# Shaping a nanobody against a nitrite reductase

Target, a nitrite reductase sequence from Bdellovibrionales, possibly a single domain: MSMIFEAQIAGRDEIRLEKDADGQFHLSGVGGPDLLQHLKSLREQLGQPIEQWTVPEGAGLADMLVREVILKAQGKWAFPFCESELCHCRGIPTAVVDSAVLTGAHDPRIVSEQTSASTACGTCRPDVEAIIKYRKGE

Starting binder, a nanobody: QVQLVESGGGLVQAGGSLRLSCAASGSISGALVLGWYRQAPGKQRELVAAIINGTELYYADSVKGRFTLSRDNAKNTVYLQMNSLKPEDTAVYYCNVFLDGGYWGQGTQVTVSS

Modelled complex:
Amino acid sequence: MSMIFEAQIAGRDEIRLEKDADGQFHLSGVGGPDLLQHLKSLREQLGQPIEQWTVPEGAGLADMLVREVILKAQGKWAFPFCESELCHCRGIPTAVVDSAVLTGAHDPRIVSEQTSASTACGTCRPDVEAIIKYRKGE
Amino acid sequence: QVQLVESGGGLVQAGGSLRLSCAASGSISGALVLGWYRQAPGKQRELVAAIINGTELYYADSVKGRFTLSRDNAKNTVYLQMNSLKPEDTAVYYCNVFLDGGYWGQGTQVTVSS
Repeated sequence: MSMIFEAQIAGRDEIRLEKDADGQFHLSGVGGPDLLQHLKSLREQLGQPIEQWTVPEGAGLADMLVREVILKAQGKWAFPFCESELCHCRGIPTAVVDSAVLTGAHDPRIVSEQTSASTACGTCRPDVEAIIKYRKGE
Repeated sequence: QVQLVESGGGLVQAGGSLRLSCAASGSISGALVLGWYRQAPGKQRELVAAIINGTELYYADSVKGRFTLSRDNAKNTVYLQMNSLKPEDTAVYYCNVFLDGGYWGQGTQVTVSS
């Protein structure tokens, strides 16, 4: 059976890895120049075992999406917060916080200014910090 | 890089409707978040509604069933249709877009009288 691994911003940057029944990976994607450059690099690695693929270390949007899809395909994707609502005091969805991080909010104070997360009780601040570090590949 | 201008606020009686518009100076296609926040006097800003990753809709519990978020990519505009308005909806409403960075408008006042 084939397995599909995806990371995407719908209608903008989309990357898909499919592992077919023979264990071979097929790569597809659409996006801007940074993503396209990553796709070229990944295509050169498709013949190697997945564990040997280079995981991007940068903190740009394309780096984060490619890192996500590779880690998913390796079985190593472990996003540090699993609930849909990260900030219960302000009702801020985890996805809104993650979107701020993906667009460059790499300081928990900036995330709070942009999303209102952790501006009341502050109990979710360690989770915001964990998301930032995870997305940056730290 | 992207400027956001809200419009459509004003004074309305309880039970009434308003439609807020947020015009962007550039394309909003591919935005990670398109949304509206509001801030009432003496309160912190709260998320009202958002389109997340192009397709996922979020509404605060206080506005579900009354507010409808929509977009027009050809006009680079985000809309918030607000029906059955209540005095507690009184606030400055801010448009928010996460695209290649986070962008905010200057806000539009909505006042709902009883």

Residues are numbered sequentially along each chain, without an antibody numbering scheme. The site centers on the target helix carrying A95, V96, S99, A100, L102 and T103. Around it lie the target's Q8 to R12 stretch, its R90 to P93 loop and its E113 to S116 segment, and the binder meets this surface with its CDR loops and framework.

All structures and binding effects here are computed predictions, not experimental findings. Each mutant is built on and compared with the baseline, the best design so far.

## CDR3 and CDR2 around the central helix

Q: Would you expect F98I, in CDR3, to help this binder engage the target?

A: No, it should hinder engagement severely. The binder's F98 rests against target S99, A100, Q114 and T115, but the mutant cannot be placed reliably on the target. Isoleucine is also hydrophobic, yet it branches right beside the backbone, a shape that may fit poorly here.

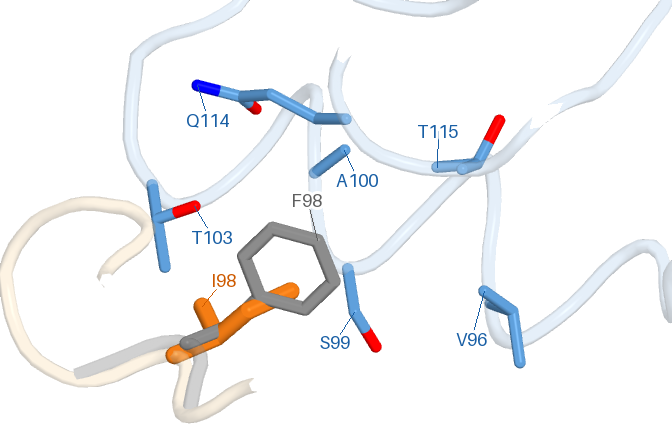
F98I overlaid on the earlier pose near target S99, A100, Q114 and T115, with the old side chain gray, the new one orange and target residues blue. These views use one predicted model apiece and draw its polar contacts as dashes; the text goes by what most predictions agree on, which may be fewer bonds.

Q: Good or bad for binding: N53D, in CDR2?

A: Very bad, by prediction. The binder's N53 hydrogen-bonds to the backbone of target Q8 and A10, whereas the mutant has no dependable bound arrangement. Aspartate adds negative charge and lacks asparagine's hydrogen-bond donor, and either change could be responsible.

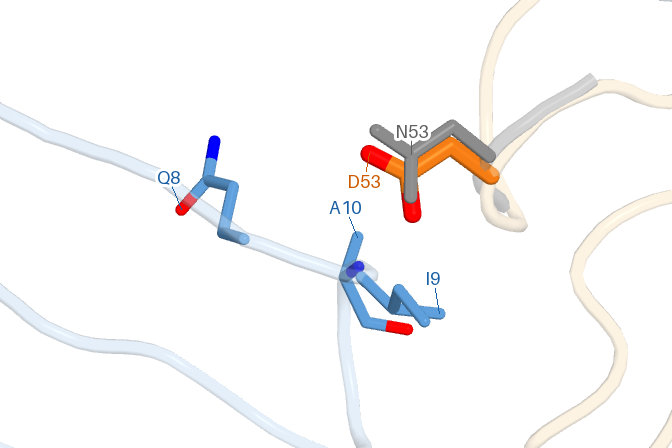
N53D overlaid on the earlier pose beside target Q8, I9 and A10.

Q: Is the interaction with the target likely to be reinforced by N53P?

A: No, likely badly undermined. Again no trustworthy complex emerges. Proline cannot donate hydrogen bonds to the backbone around target Q8 and A10, and its rigid ring may also distort CDR2.

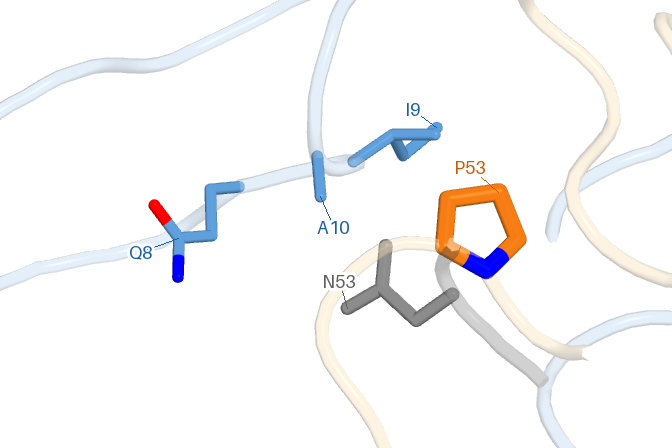
N53P overlaid on the earlier pose beside target Q8, I9 and A10.

Q: Is the CDR2 mutant I52A a gain or a loss for binding?

A: Seemingly neither; the prediction is a wash. The binder's I52 leans on target A95 and V96, which alanine only grazes. Binder N53 also loses its bond to target Q8, while binder L32 gains contact with target R12. These changes may offset each other, and the baseline stays.

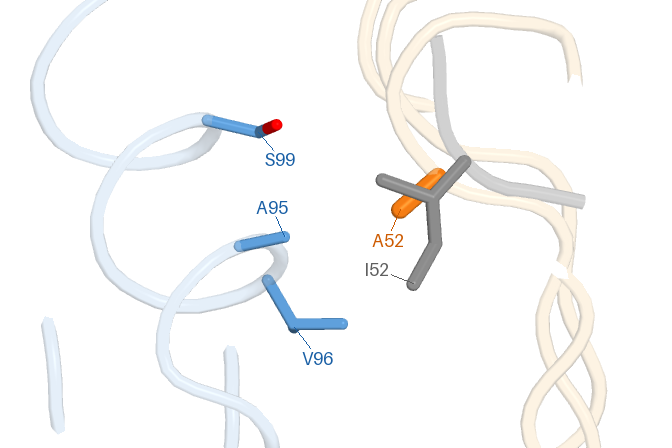
I52A beside target A95, V96 and S99.

Q: Would you expect Y58H, also in CDR2, to help engagement?

A: Yes, it should help. The binder's Y58 lies against target P93 and hydrogen-bonds to the backbone of target G91. Histidine keeps the proline contact, which suits a flat ring, but gives up the bond. The contacts do not explain the gain. Y58H enters the baseline.

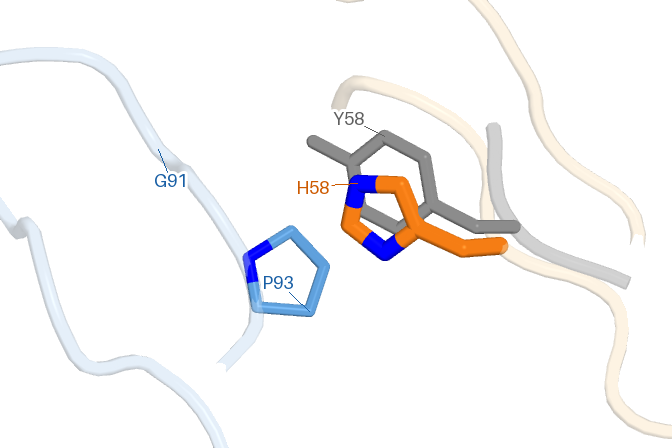
Y58H beside target G91 and P93.

## CDR3 between target R12 and Q114

Q: Good or bad for binding: L99H?

A: Predicted to be very bad. The binder's L99 hydrogen-bonds to target R12 through its backbone. Histidine keeps that bond and adds another from its side chain, so the contacts alone do not account for the loss. An extra hydrogen bond is no guarantee of a better design.

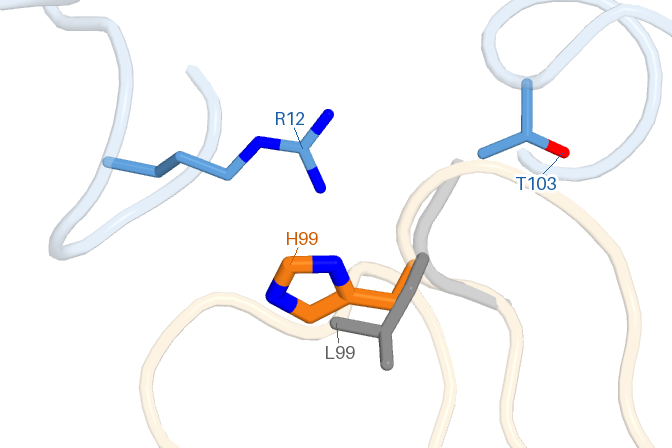
L99H beside target R12 and T103.

Q: Is the interaction likely to be reinforced by L99F?

A: No, likely undermined, though less than with histidine. The backbone bond to target R12 survives and no new contact appears. Since both a polar and a nonpolar ring fare worse, this position may prefer leucine's flexible, aliphatic shape.

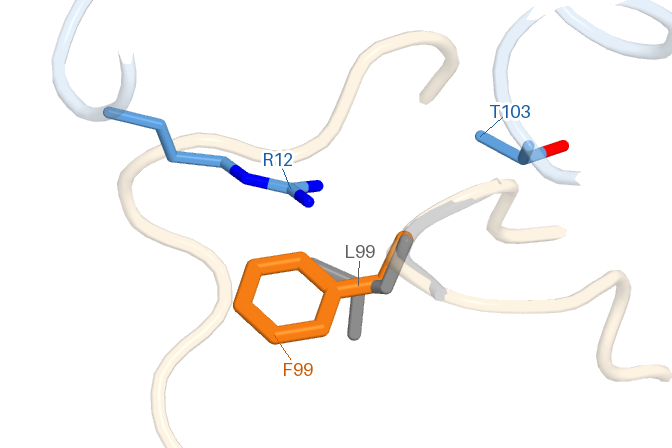
L99F beside target R12 and T103.

Q: Is the G102L mutant a gain or a loss for binding?

A: It looks like a wash in the prediction. The binder's G102 only brushes target Q114. Leucine instead contacts target L36, Q37 and K40, with the binder in a different pose. The tie therefore says little about how leucine suits the original site, and the swap is not kept.

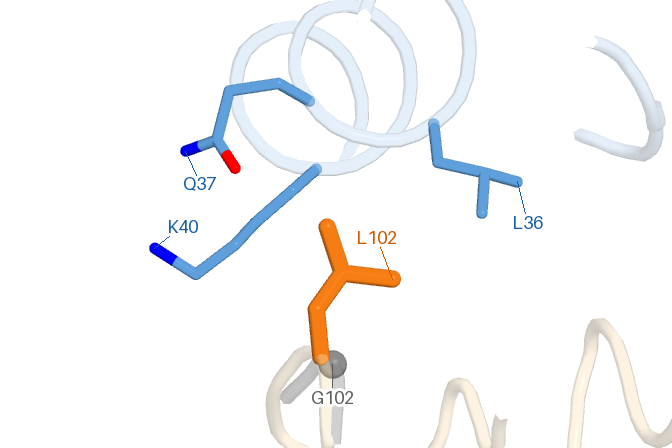
G102L near target L36, Q37 and K40, with the old binder overlaid on the new pose.

Q: Would you expect F98L to help this binder engage the target?

A: Yes, it is expected to help. Leucine retains phenylalanine's contacts with target S99, A100 and Q114 but lets go of T115. Elsewhere, binder V33 now meets target V96, and binder N96 and W104 hydrogen-bond to the backbone of target Q114 and E113, respectively. A smaller side chain that branches farther out than isoleucine may let these neighbors settle closer. F98L joins Y58H in the baseline.

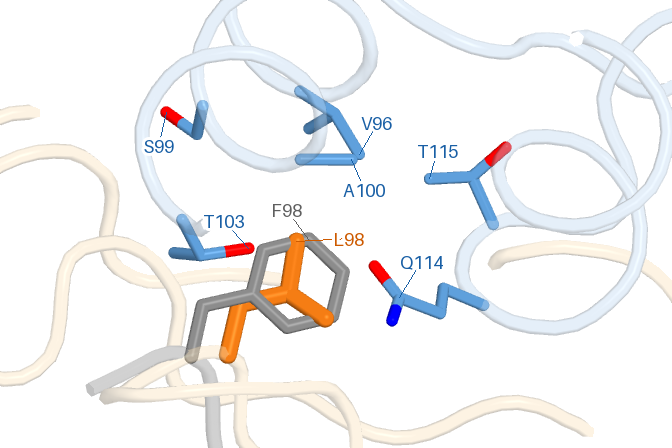
F98L among target V96, S99, A100, T103, Q114 and T115.

Q: Good or bad for binding: L98V?

A: Bad, as modelled. Valine loses leucine's contacts with target S99, A100 and Q114 and touches target T103 instead. It is shorter and, like isoleucine, branches beside the backbone. Together, the mutants at this position suggest that reach and shape matter more than hydrophobicity alone.

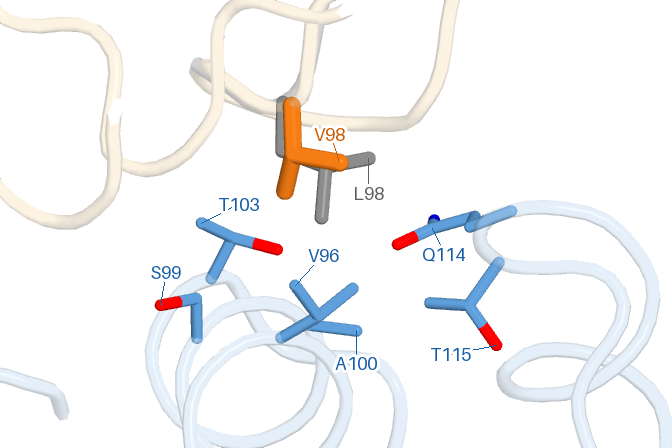
L98V among target V96, S99, A100, T103, Q114 and T115.

## CDR1 and CDR2 from target P93 to the Q8–R12 stretch

Q: Is the interaction likely to be reinforced by V33I, in CDR1?

A: No, likely left about as is. Isoleucine keeps valine's contact with target V96 and extends to target S99, but binder N96 loses its bond to the backbone of target Q114. The trade may be roughly even, and V33 stays.

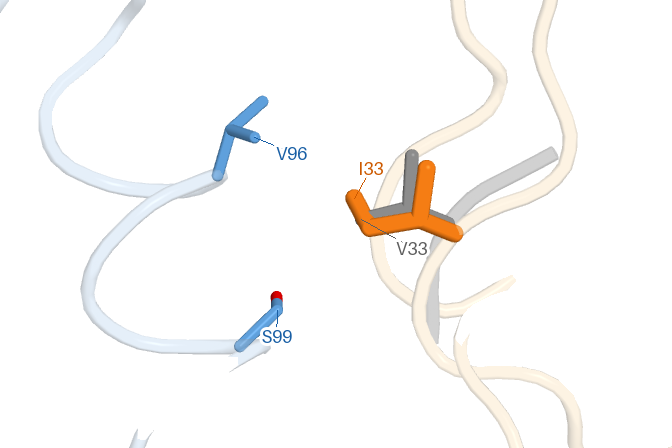
V33I beside target V96 and S99.

Q: Is the I52Y mutant a gain or a loss for binding?

A: A predicted loss. In this baseline, the binder's I52 spans target P93, A95 and V96, whereas tyrosine holds only A95. Binder N53 also loses its bonds to the backbone of target Q8 and A10. Given that alanine is tolerated, the likely trouble is a bulky ring displacing the loop.

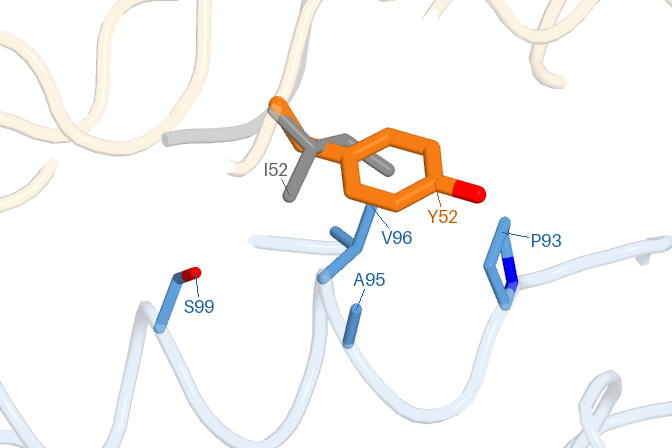
I52Y beside target P93, A95, V96 and S99.

Q: Would you expect L32I, in CDR1, to help engagement?

A: No, it should hinder engagement. Both side chains sit against target I9, S99, L102 and T103, so the contacts leave the decline unexplained. Moving the branch toward the backbone may worsen the fit within this largely hydrophobic patch.

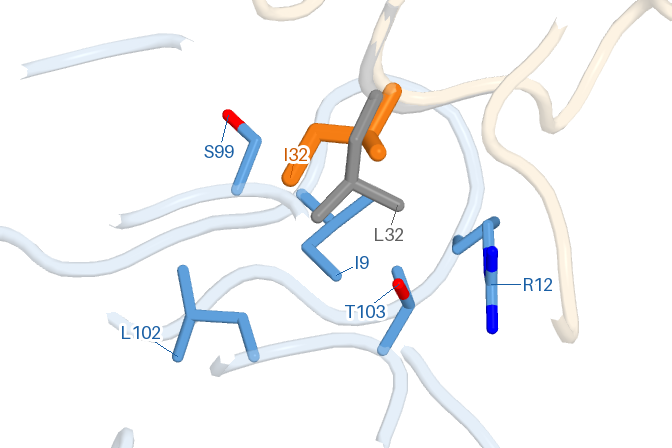
L32I among target I9, R12, S99, L102 and T103.

Q: Good or bad for binding: H58L?

A: Very bad, according to the prediction. The binder's H58 rests on target P93, but with leucine the binder's placement becomes uncertain. Tyrosine and histidine both support the complex, which suggests that this spot needs a flat ring, some polarity, or both.

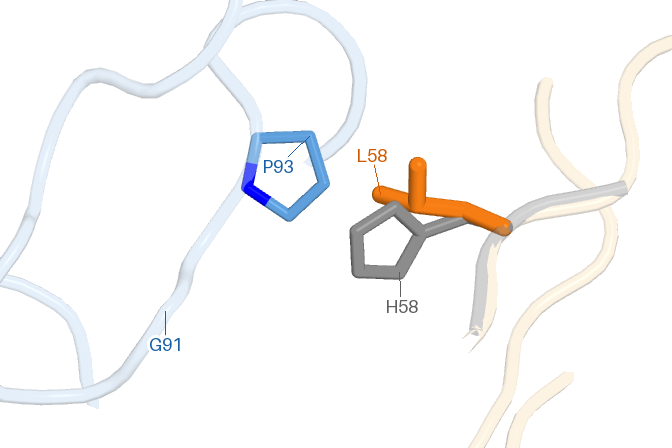
H58L overlaid on the earlier pose beside target G91 and P93.

Q: Is the interaction likely to be reinforced by N53R?

A: Yes, likely reinforced. Asparagine bonds to the backbone of target Q8 and A10. Arginine gives up Q8, holds A10 backbone to backbone, lies along target I9, forms a salt bridge with target D98 and hydrogen-bonds to target S99. Binder L32 also gains contact with target R12, while binder L98 loses target S99.

The pairing with target D98 plausibly outweighs the nearby like charge of target R135, and that same acidic residue could explain why aspartate fares so poorly here. N53R enters the baseline.

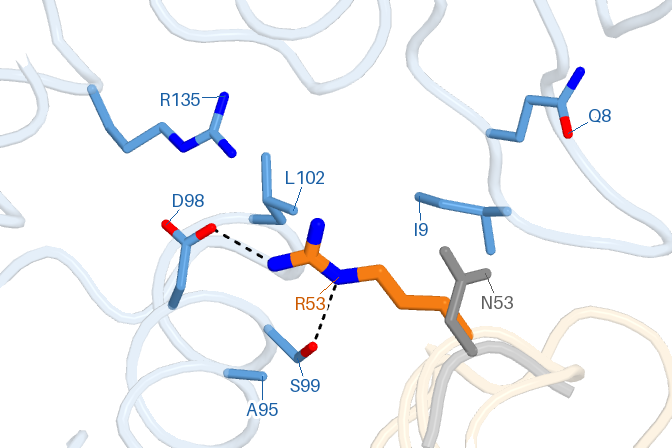
N53R among target Q8, I9, A95, D98, S99, L102 and R135.

Q: Is the CDR1 mutant G30V a gain or a loss for binding?

A: Seemingly a loss, as computed. Valine keeps glycine's backbone bond to target R12 and adds side-chain contact with it, but binder V33 parts from target V96. Glycine may permit a loop shape that valine resists, so G30 stays.

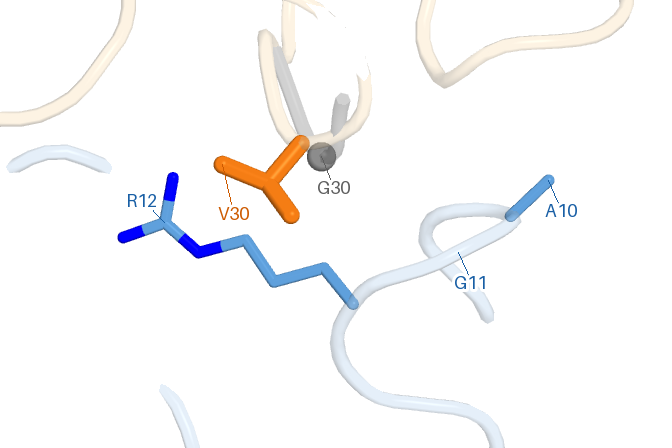
G30V beside target A10, G11 and R12.

## What the target wants from a binder

The best design carries N53R+Y58H+F98L. It is predicted to be far better than the starting binder, and its interface is modelled with confidence.

Final sequence: QVQLVESGGGLVQAGGSLRLSCAASGSISGALVLGWYRQAPGKQRELVAAIIRGTELHYADSVKGRFTLSRDNAKNTVYLQMNSLKPEDTAVYYCNVLLDGGYWGQGTQVTVSS

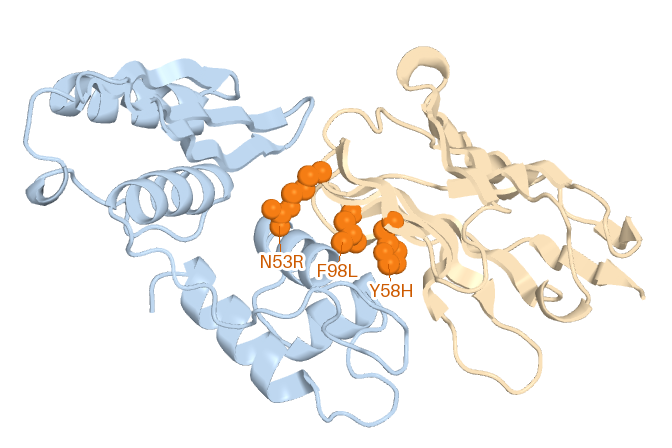
The whole final complex, with the target pale blue, the binder pale orange and the side chains that differ from the start as orange spheres.

The predictions favor leucine at binder position 32, against target I9, R12, S99, L102 and T103, and at position 98, against target A100 and Q114. In CDR2, they favor arginine at 53, able to reach target D98 and S99, and histidine at 58, on target P93. Glycine at 30 and leucine at 99 are preferred where the binder's backbone bonds to target R12. Around target A95 and V96 there is some latitude: binder position 52 accepts isoleucine or alanine, and 33 accepts valine or isoleucine.

Binder Y37, Q44, L47, N96 and W104 complete the modelled interface along target R90 to P93 and E113 to T115, though no mutant tests them.

The predictions argue against isoleucine at binder position 32, isoleucine or valine at 98, aspartate or proline at 53, leucine at 58, tyrosine at 52, histidine or phenylalanine at 99, and valine at 30. Overall, they favor well-matched shape and charge over simply adding contacts.